# Mutating a minibinder against a Luteibacter universal stress protein

The binder covers a surface of a Luteibacter universal stress protein formed by the N-terminus, one face of a helix and a nearby β-strand. Much of this surface is nonpolar, with arginines along the helix. The binder, a 78-residue miniprotein, pairs its own strand with the target's and sets its first and third helices alongside.

Target sequence: MFHHLLVATGSHPRSFRAVCAGLRLAWCTGIPVTILFVVDVSPSGGPASQGSSRDAIAAGERLFARARRIAASLRIGCTCRYGFGSDADSVIAEAMATQDCDLLVLPPPPITKPAAREAGCDV

Starting binder: MRFDEVVEAALAAFQGREDGRRIIIRLDPDTEEEVEEVLEEIDRELRNPNLSPERRRILEIRRILALIMLEDFREERR

Backbone model:
């Protein structure tokens, strides 16, 4: 029995499809959903990372607004959260634990060479 | 598959299971054709009578998500 769905997303254009699919799954099942916008805060030169975080937050706010409009049209609630870190897998794992989620939906990886073994099914 | 069938399948996949394992699903398909290929693969695997209950549950959740994606792609074409 699943009791909380986490949808990981970010600033990549392909990330929103996971949000849409996750919201509709939550609508179908009645399970609470949290949308996690992952912000990479890897230091790449010090002060520039602060500006990058601000741009990511602005993108996240636009994504959350879109997600909330979809949730409203489906008459469900959703929780929107940011996760900050240099390793997306760690950020997601921490959010899964903090929000007590047991189902995770991930967007496609970035265009960089993802391993085929990252299909996301773990059993 | 009709959308009301997707809703029923989703409800069946979540009822009556006490499983502490977390399930991770990545939405790799990026086109309608890719989603259709994933659905065909999932349906083929689901016909295996020797599937473990855990593998079947994961495949059923993946199938529900793929059907949702397929419907979304088809709506985009209108």
């Amino acid at each position: 029995m699943f009791h909380h769905l986490l949808v990981a997303t970010g600033s990549h254009p392909r990330s929103f499809r996971a949000v849409c699919a996750g919201l509709r799954l939550a609508w179908c099942t009645g399970i609470p959903v949290t949308i996690l916008f992952v912000v990479d805060v890897s230091p790449s030169g010090g002060p520039a990372s602060q500006g990058s975080s601000r741009d990511a937050i602005a993108a996240g706010e636009r994504l959350f607004a879109r997600a909330r409009r979809i949730a409203a049209s489906l008459r469900i609630g959703c929780t929107c959260r940011y996760g900050f870190g240099s390793d997306a897998d760690s950020v997601i794992a921490e959010a899964m634990a903090t929000q007590d989620c047991d189902l995770l939906v991930l967007p496609p990886p970035p265009i960089t060479k993802p391993a085929a073994r990252e299909a996301g099914c773990d059993v | 598959m009709r959308f009301d069938e997707v809703v029923e399948a989703a409800l069946a996949a979540f009822q009556g299971r006490e499983d502490g394992r977390r399930i991770i699903i990545r939405l790799d398909p990026d086109t309608e054709e890719e989603v259709e290929e994933v659905l065909e693969e999932i349906d083929r695997e689901l016909r295996n009578p020797n599937l473990s209950p855990e593998r079947r549950r994961i495949l059923e959740i993946r199938r529900i998500l793929a059907l949702i994606m397929l419907e979304d792609f088809r709506e985009e074409r209108r």

All structures and outcomes here are computed, not measured, and real binding may differ. Each step mutates the best design so far, and its mutations are carried forward only if they improve on that design.

## Step 1: D30→E and F73→V

The variant with D30→E and F73→V is predicted to bind worse than the starting design. Binder D30 originally forms a salt bridge with target R14, while binder F73 rests against target R17. The variant cannot be placed reliably on the target, so neither mutation can be singled out.

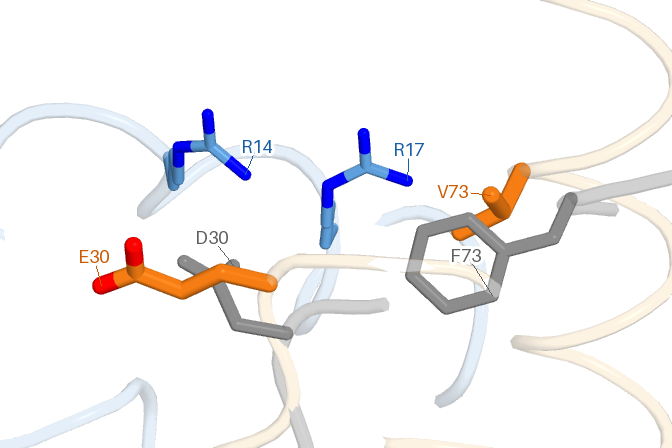
D30→E and F73→V near target R14 and R17, with old side chains gray, new ones orange and target residues blue. These views use one predicted model apiece and draw its polar contacts as dashes; some don't hold up in repeat predictions, and the text doesn't count them.

## Step 2: V7→I

The V7→I mutant is expected to bind about as well as the starting design. Binder V7, in the first helix, touches target C28. The larger isoleucine finds no lasting partner and the binder shifts, which suggests that this contact is dispensable here.

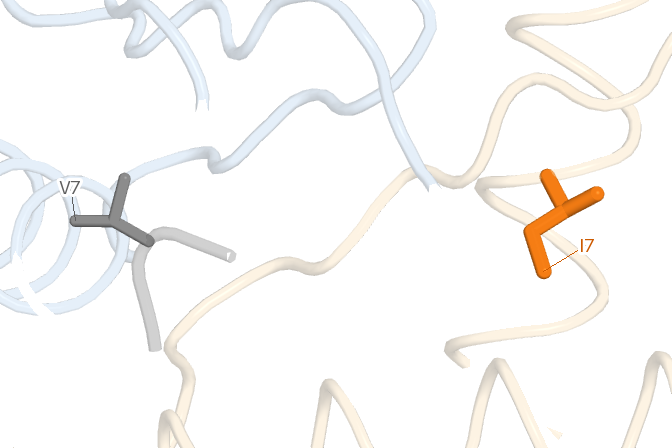
V7→I, with the old binder laid onto the new pose and no target residue close enough to draw.

## Step 3: R22→K and D72→M

With R22→K and D72→M, the binder is predicted to hold the target far more firmly. Binder K22 repeats the arginine's contacts with target M96, D102 and the C101 backbone. Position 72, in the third helix, trades a salt bridge with target R24 for packing against target C20, A21 and R24. Binder P29 also gains a backbone hydrogen bond to target R17.

Flexible, nonpolar methionine plausibly suits this patch, although the step does not separate the mutations. Both are carried forward.

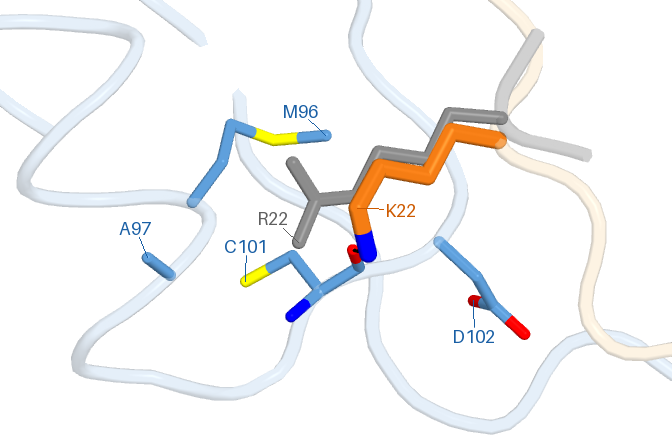
R22→K beside target M96, A97, C101 and D102.

## Step 4: I61→Q

With I61→Q in place, predicted binding is far worse than for the best design so far. Binder I61, in the third helix, lies against target F2, and the mutant has no dependable binding arrangement. Glutamine probably brings its polar amide into a site that cannot satisfy its hydrogen bonds.

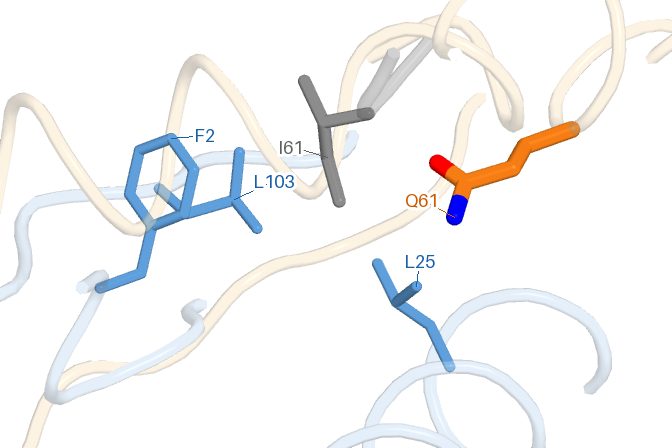
I61→Q laid onto the earlier pose, near target F2, L25 and L103.

## Step 5: M72→E

After M72→E, the binder is expected to hold the target more loosely. Glutamate still reaches target C20 and R24 but loses A21, and the bond from binder P29 to target R17 disappears. Despite the nearby arginines, the site appears to prefer a nonpolar side chain to a complementary charge.

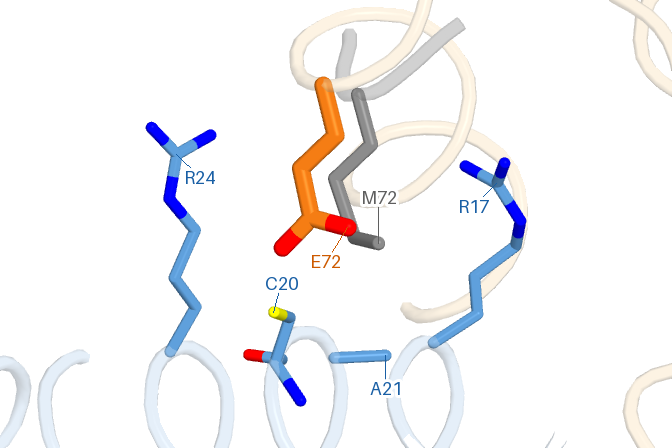
M72→E beside target R17, C20, A21 and R24.

## Step 6: I68→Q

The computed binding of the I68→Q variant is far worse than that of the best design so far. Binder I68 sits against A21, R24 and L25 on the target helix. With glutamine, the binder moves and position 68 meets target I70 instead, while contacts with target M1, F2 and T29 are lost. The isoleucine seems to anchor the arrangement through nonpolar packing.

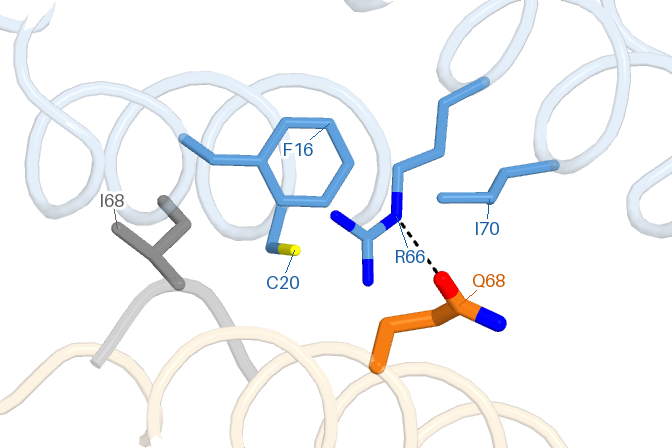
I68→Q near target F16, C20, R66 and I70, with the old binder laid onto the new pose.

## Step 7: L11→Y and K22→R

The mutant with L11→Y and K22→R is predicted to bind much as the best design so far does. Tyrosine gives up the leucine's contact with target T29, while arginine keeps target M96 and D102 but loses the hydrogen bond to C101. Binder R17 gains a salt bridge with target D102, perhaps offsetting these losses. That arginine can return without evident cost points to M72 as the likelier source of the gain in step 3.

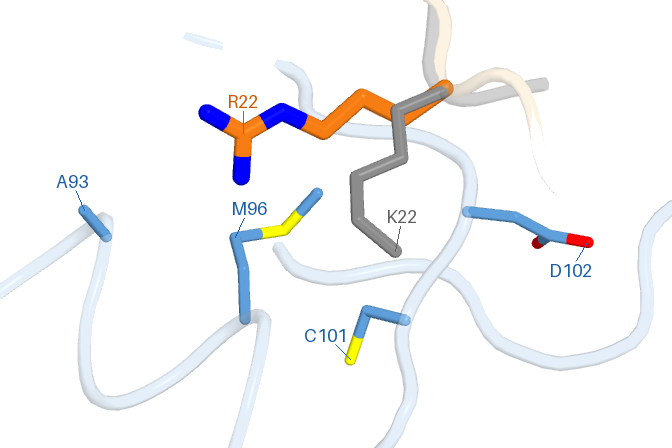
K22→R beside target A93, M96, C101 and D102.

## Step 8: F3→W and I61→L

With F3→W and I61→L, the modelled binder holds the target about as firmly as before. Tryptophan keeps the contact with target W27 and adds R24, which binder M72 no longer touches. Leucine still meets target F2, suggesting that position 61 accepts another nonpolar side chain of similar size.

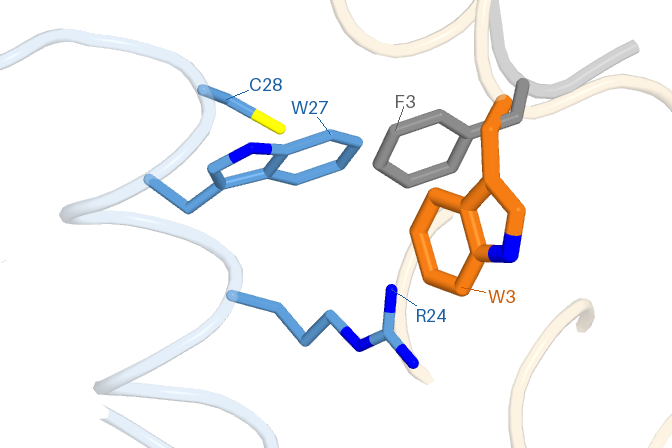
F3→W beside target R24, W27 and C28.

## Step 9: D30→E

With D30→E in place, the target is predicted to be engaged better, and the mutation is kept. Both acids form salt bridges from this binder loop to target R14 and R17, and binder F3 and F14 actually lose some packing, so the contacts do not explain the gain. The result casts suspicion on F73→V in step 1, though the surrounding design has since changed.

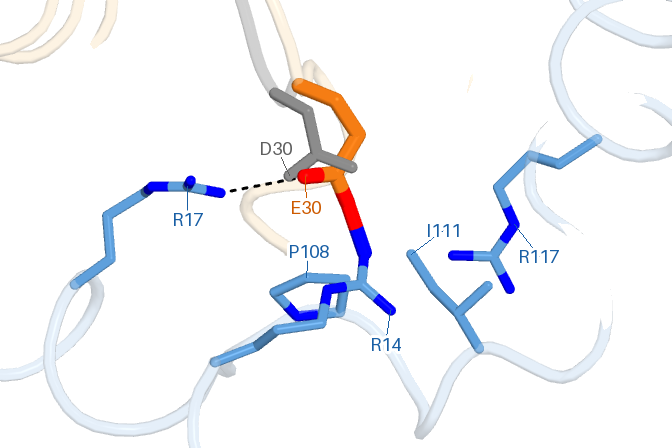
D30→E among target R14, R17, P108, I111 and R117.

## Step 10: I61→Q

After I61→Q, the design carrying E30 is expected to grip the target far more loosely. Binder I61 now touches both F2 and L103 of the target, and glutamine again leaves no trustworthy pose. The improved loop evidently cannot make up for a polar group here.

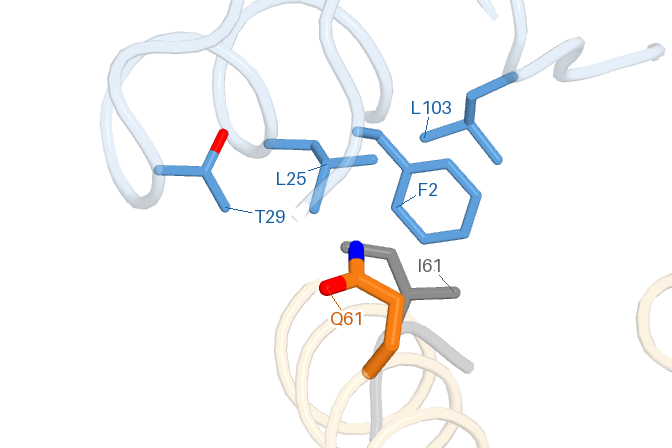
I61→Q laid onto the earlier pose, near target F2, L25, T29 and L103.

## Step 11: K22→R and M72→E

The variant with K22→R and M72→E has far worse predicted binding. Binder R22 adds contact with target D102 but loses the bond to C101. Binder E72 forms a salt bridge with target R24 and a hydrogen bond to the A21 backbone, yet gives up methionine's packing against target R17 and A21. The binder shifts, and its E30 parts from target R17. The new polar contacts seem a poor exchange for nonpolar packing, although either mutation may contribute.

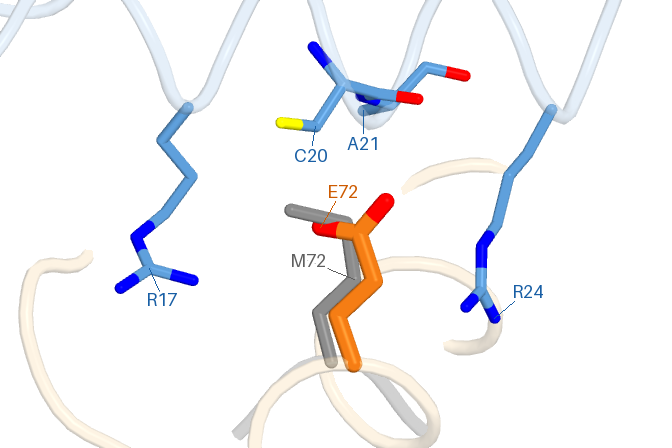
M72→E beside target R17, C20, A21 and R24.

## Step 12: D28→N

The D28→N mutant is predicted to bind more avidly and becomes the best design so far. Binder D28, just past the strand, only grazes target P108 and P109. Asparagine hydrogen-bonds to target D122, and binder R26 gains a bond to the backbone of target P107. A likely reason is that the neutral amide can donate a hydrogen bond to an acidic residue that would repel aspartate.

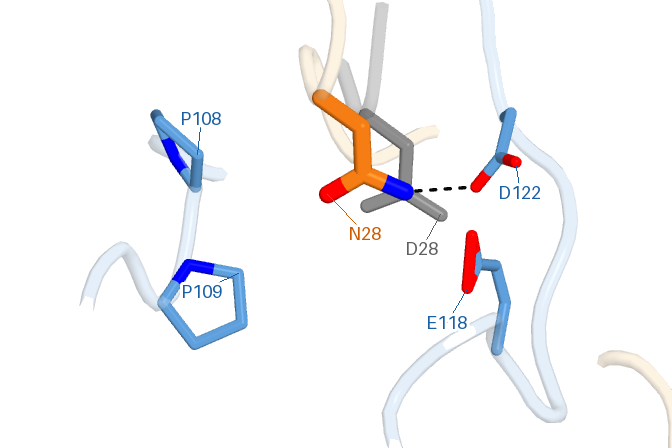
D28→N near target P108, P109, E118 and D122.

## Step 13: E36→R and P53→R

With E36→R and P53→R, the binder's computed hold is about the same. Neither position, in the second and third helices respectively, keeps in contact with the target before or after mutation, so the added positive charge has no apparent partner.

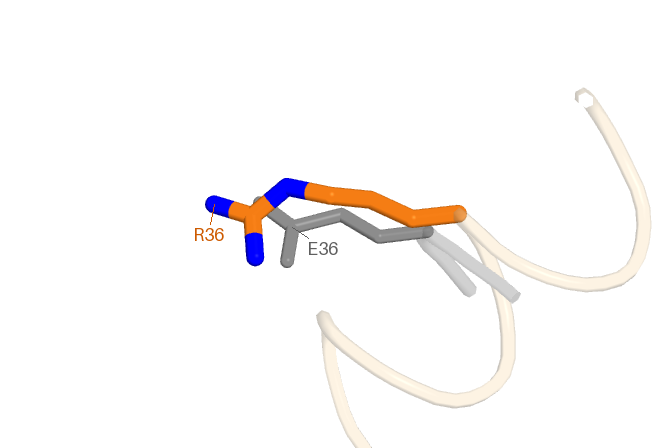
E36→R, with no target residue close enough to draw.

## Step 14: V6→R

With V6→R in place, the target is expected to be engaged about as well as before. Binder V6 only brushes target D89, whereas the long arginine hydrogen-bonds to the backbone of target E118. Such a bond may gain little because water competes for both partners.

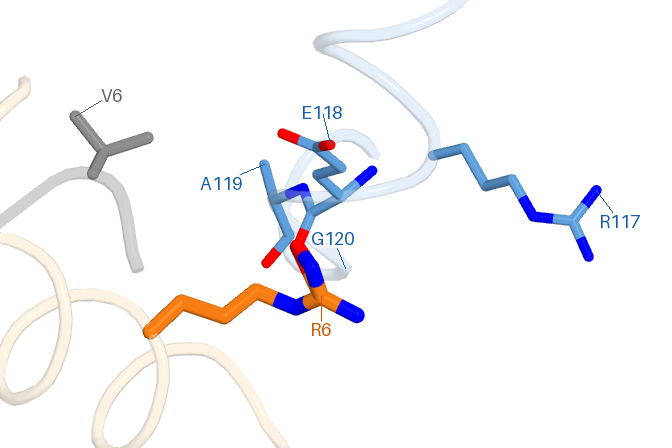
V6→R near target R117, E118, A119 and G120, with the old binder laid onto the new pose.

## Step 15: I68→W and E71→Y

After I68→W and E71→Y, predicted binding is far looser, and no reliable complex emerges. Binder I68 fits against target A21, R24 and L25, while binder E71 scarcely reaches R24. Tryptophan may be too bulky for the isoleucine's site, but a contribution from tyrosine cannot be excluded.

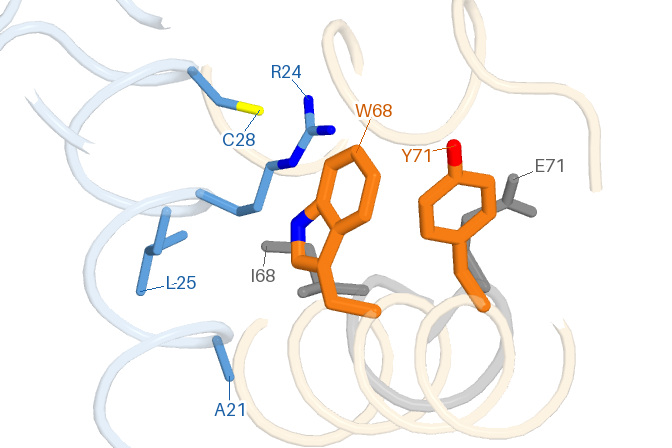
I68→W and E71→Y near target A21, R24, L25 and C28.

## Step 16: F14→I and R57→A

The variant with F14→I and R57→A is predicted to bind better, and both mutations are kept. Binder F14 at this stage touches target A93, whereas isoleucine settles against target M1 and F2 and forms a backbone hydrogen bond with M1. Alanine removes the contact of binder R57 with target F2. Binder F3 and V7 now reach target C28, and binder L11 reaches target T29. The smaller side chains may let the first helix seat better, but their separate shares are unknown.

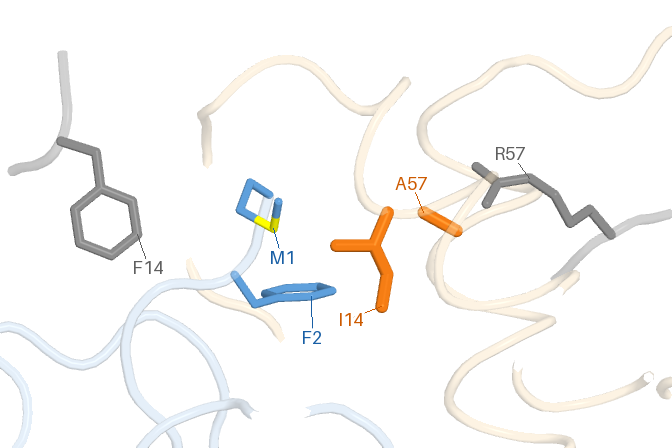
F14→I and R57→A near target M1 and F2, with the old binder laid onto the new pose.

## Step 17: I61→Q

In this new setting, the I61→Q mutant is expected to bind far less avidly. Binder I61 lies against target F2 and L25, and once more the glutamine variant cannot be placed with confidence. The same result in three backgrounds argues that this site needs a nonpolar side chain.

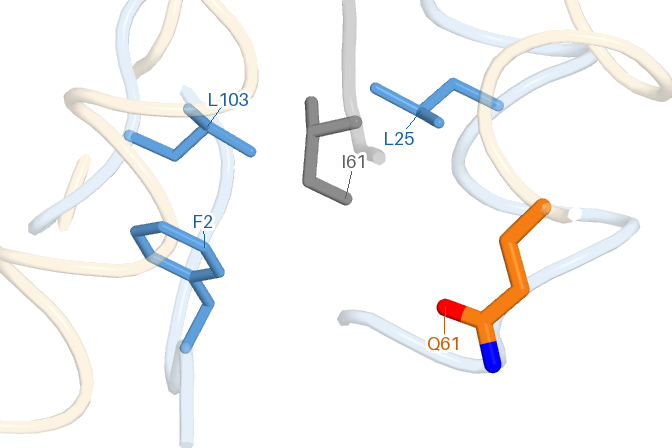
I61→Q laid onto the earlier pose, near target F2, L25 and L103.

## Step 18: E75→Q

With E75→Q, the binder is predicted to hold the target about as firmly as the best design so far. The salt bridge from binder E75 to target R24 dwindles to a glancing contact, and binder I68 loses touch with target L25. This charge pair appears to contribute little.

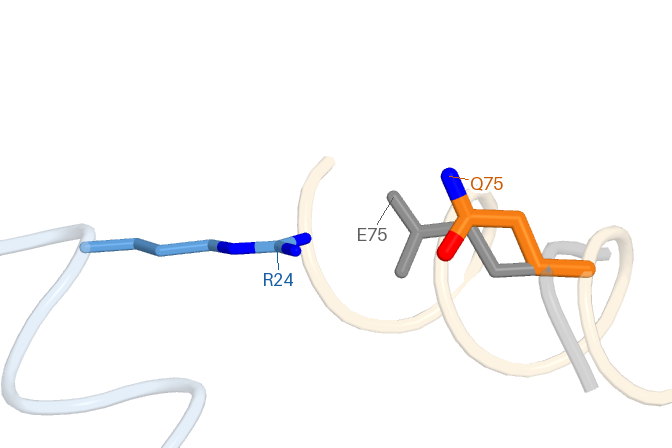
E75→Q beside target R24.

## Step 19: D19→Q and F73→L

With D19→Q and F73→L in place, modelled binding is worse. Binder position 19 loses its faint contact with target M1 and H3, and L73 hardly reaches target R17. The binder shifts, and its first helix loses contacts with target C28 and T29. A flat aromatic ring may cover arginine better than leucine or valine can, although F73 is never mutated alone.

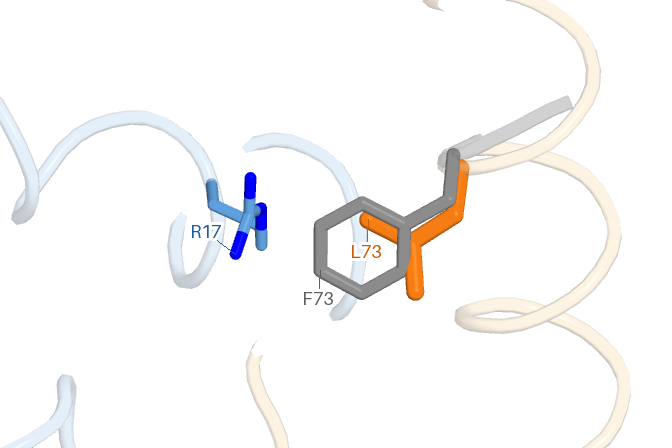
F73→L beside target R17.

## The resulting design

The best design overall comes from step 16 and is predicted to bind far better than the starting binder. It carries F14→I, R22→K, D28→N, D30→E, R57→A and D72→M.

Final binder: MRFDEVVEAALAAIQGREDGRKIIIRLNPETEEEVEEVLEEIDRELRNPNLSPERRAILEIRRILALIMLEMFREERR

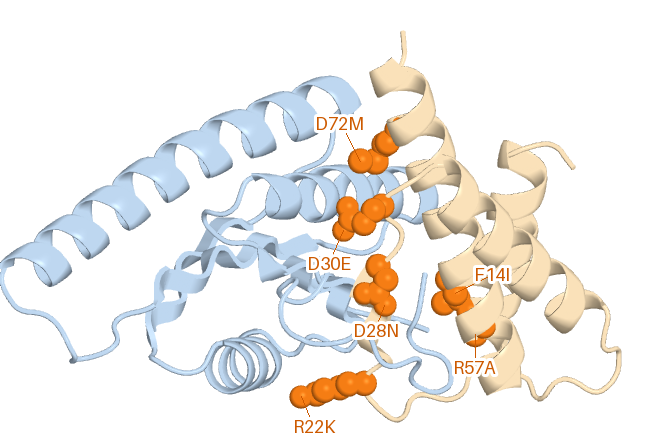
The final complex, with the target pale blue, the binder pale orange and the side chains that differ from the start as orange spheres.

## What this target wants from a binder

The predictions favor a nonpolar face on the binder's third helix. Position 61 suits isoleucine, or probably leucine, against target F2 and L25. Position 68 suits isoleucine against target A21, R24 and L25, and position 72 suits methionine over target C20 and A21. Beside this face, binder I23 to L27 pair with the target strand around L104 and L106, though no step tests these residues.

Around that core, the predictions favor a neutral amide at binder position 28 facing target D122, and glutamate at position 30 facing target R14 and R17. Near the target's N-terminus, binder I14 and A57 are favored as a pair, and on less direct evidence binder F73 is worth keeping against target R17.

The predictions disfavor glutamine at binder positions 61 and 68, an acid at 72, and large aromatics at 68 and 71 together. Extra polar contacts at the margin and added charge away from the interface bring no clear gain in predicted binding.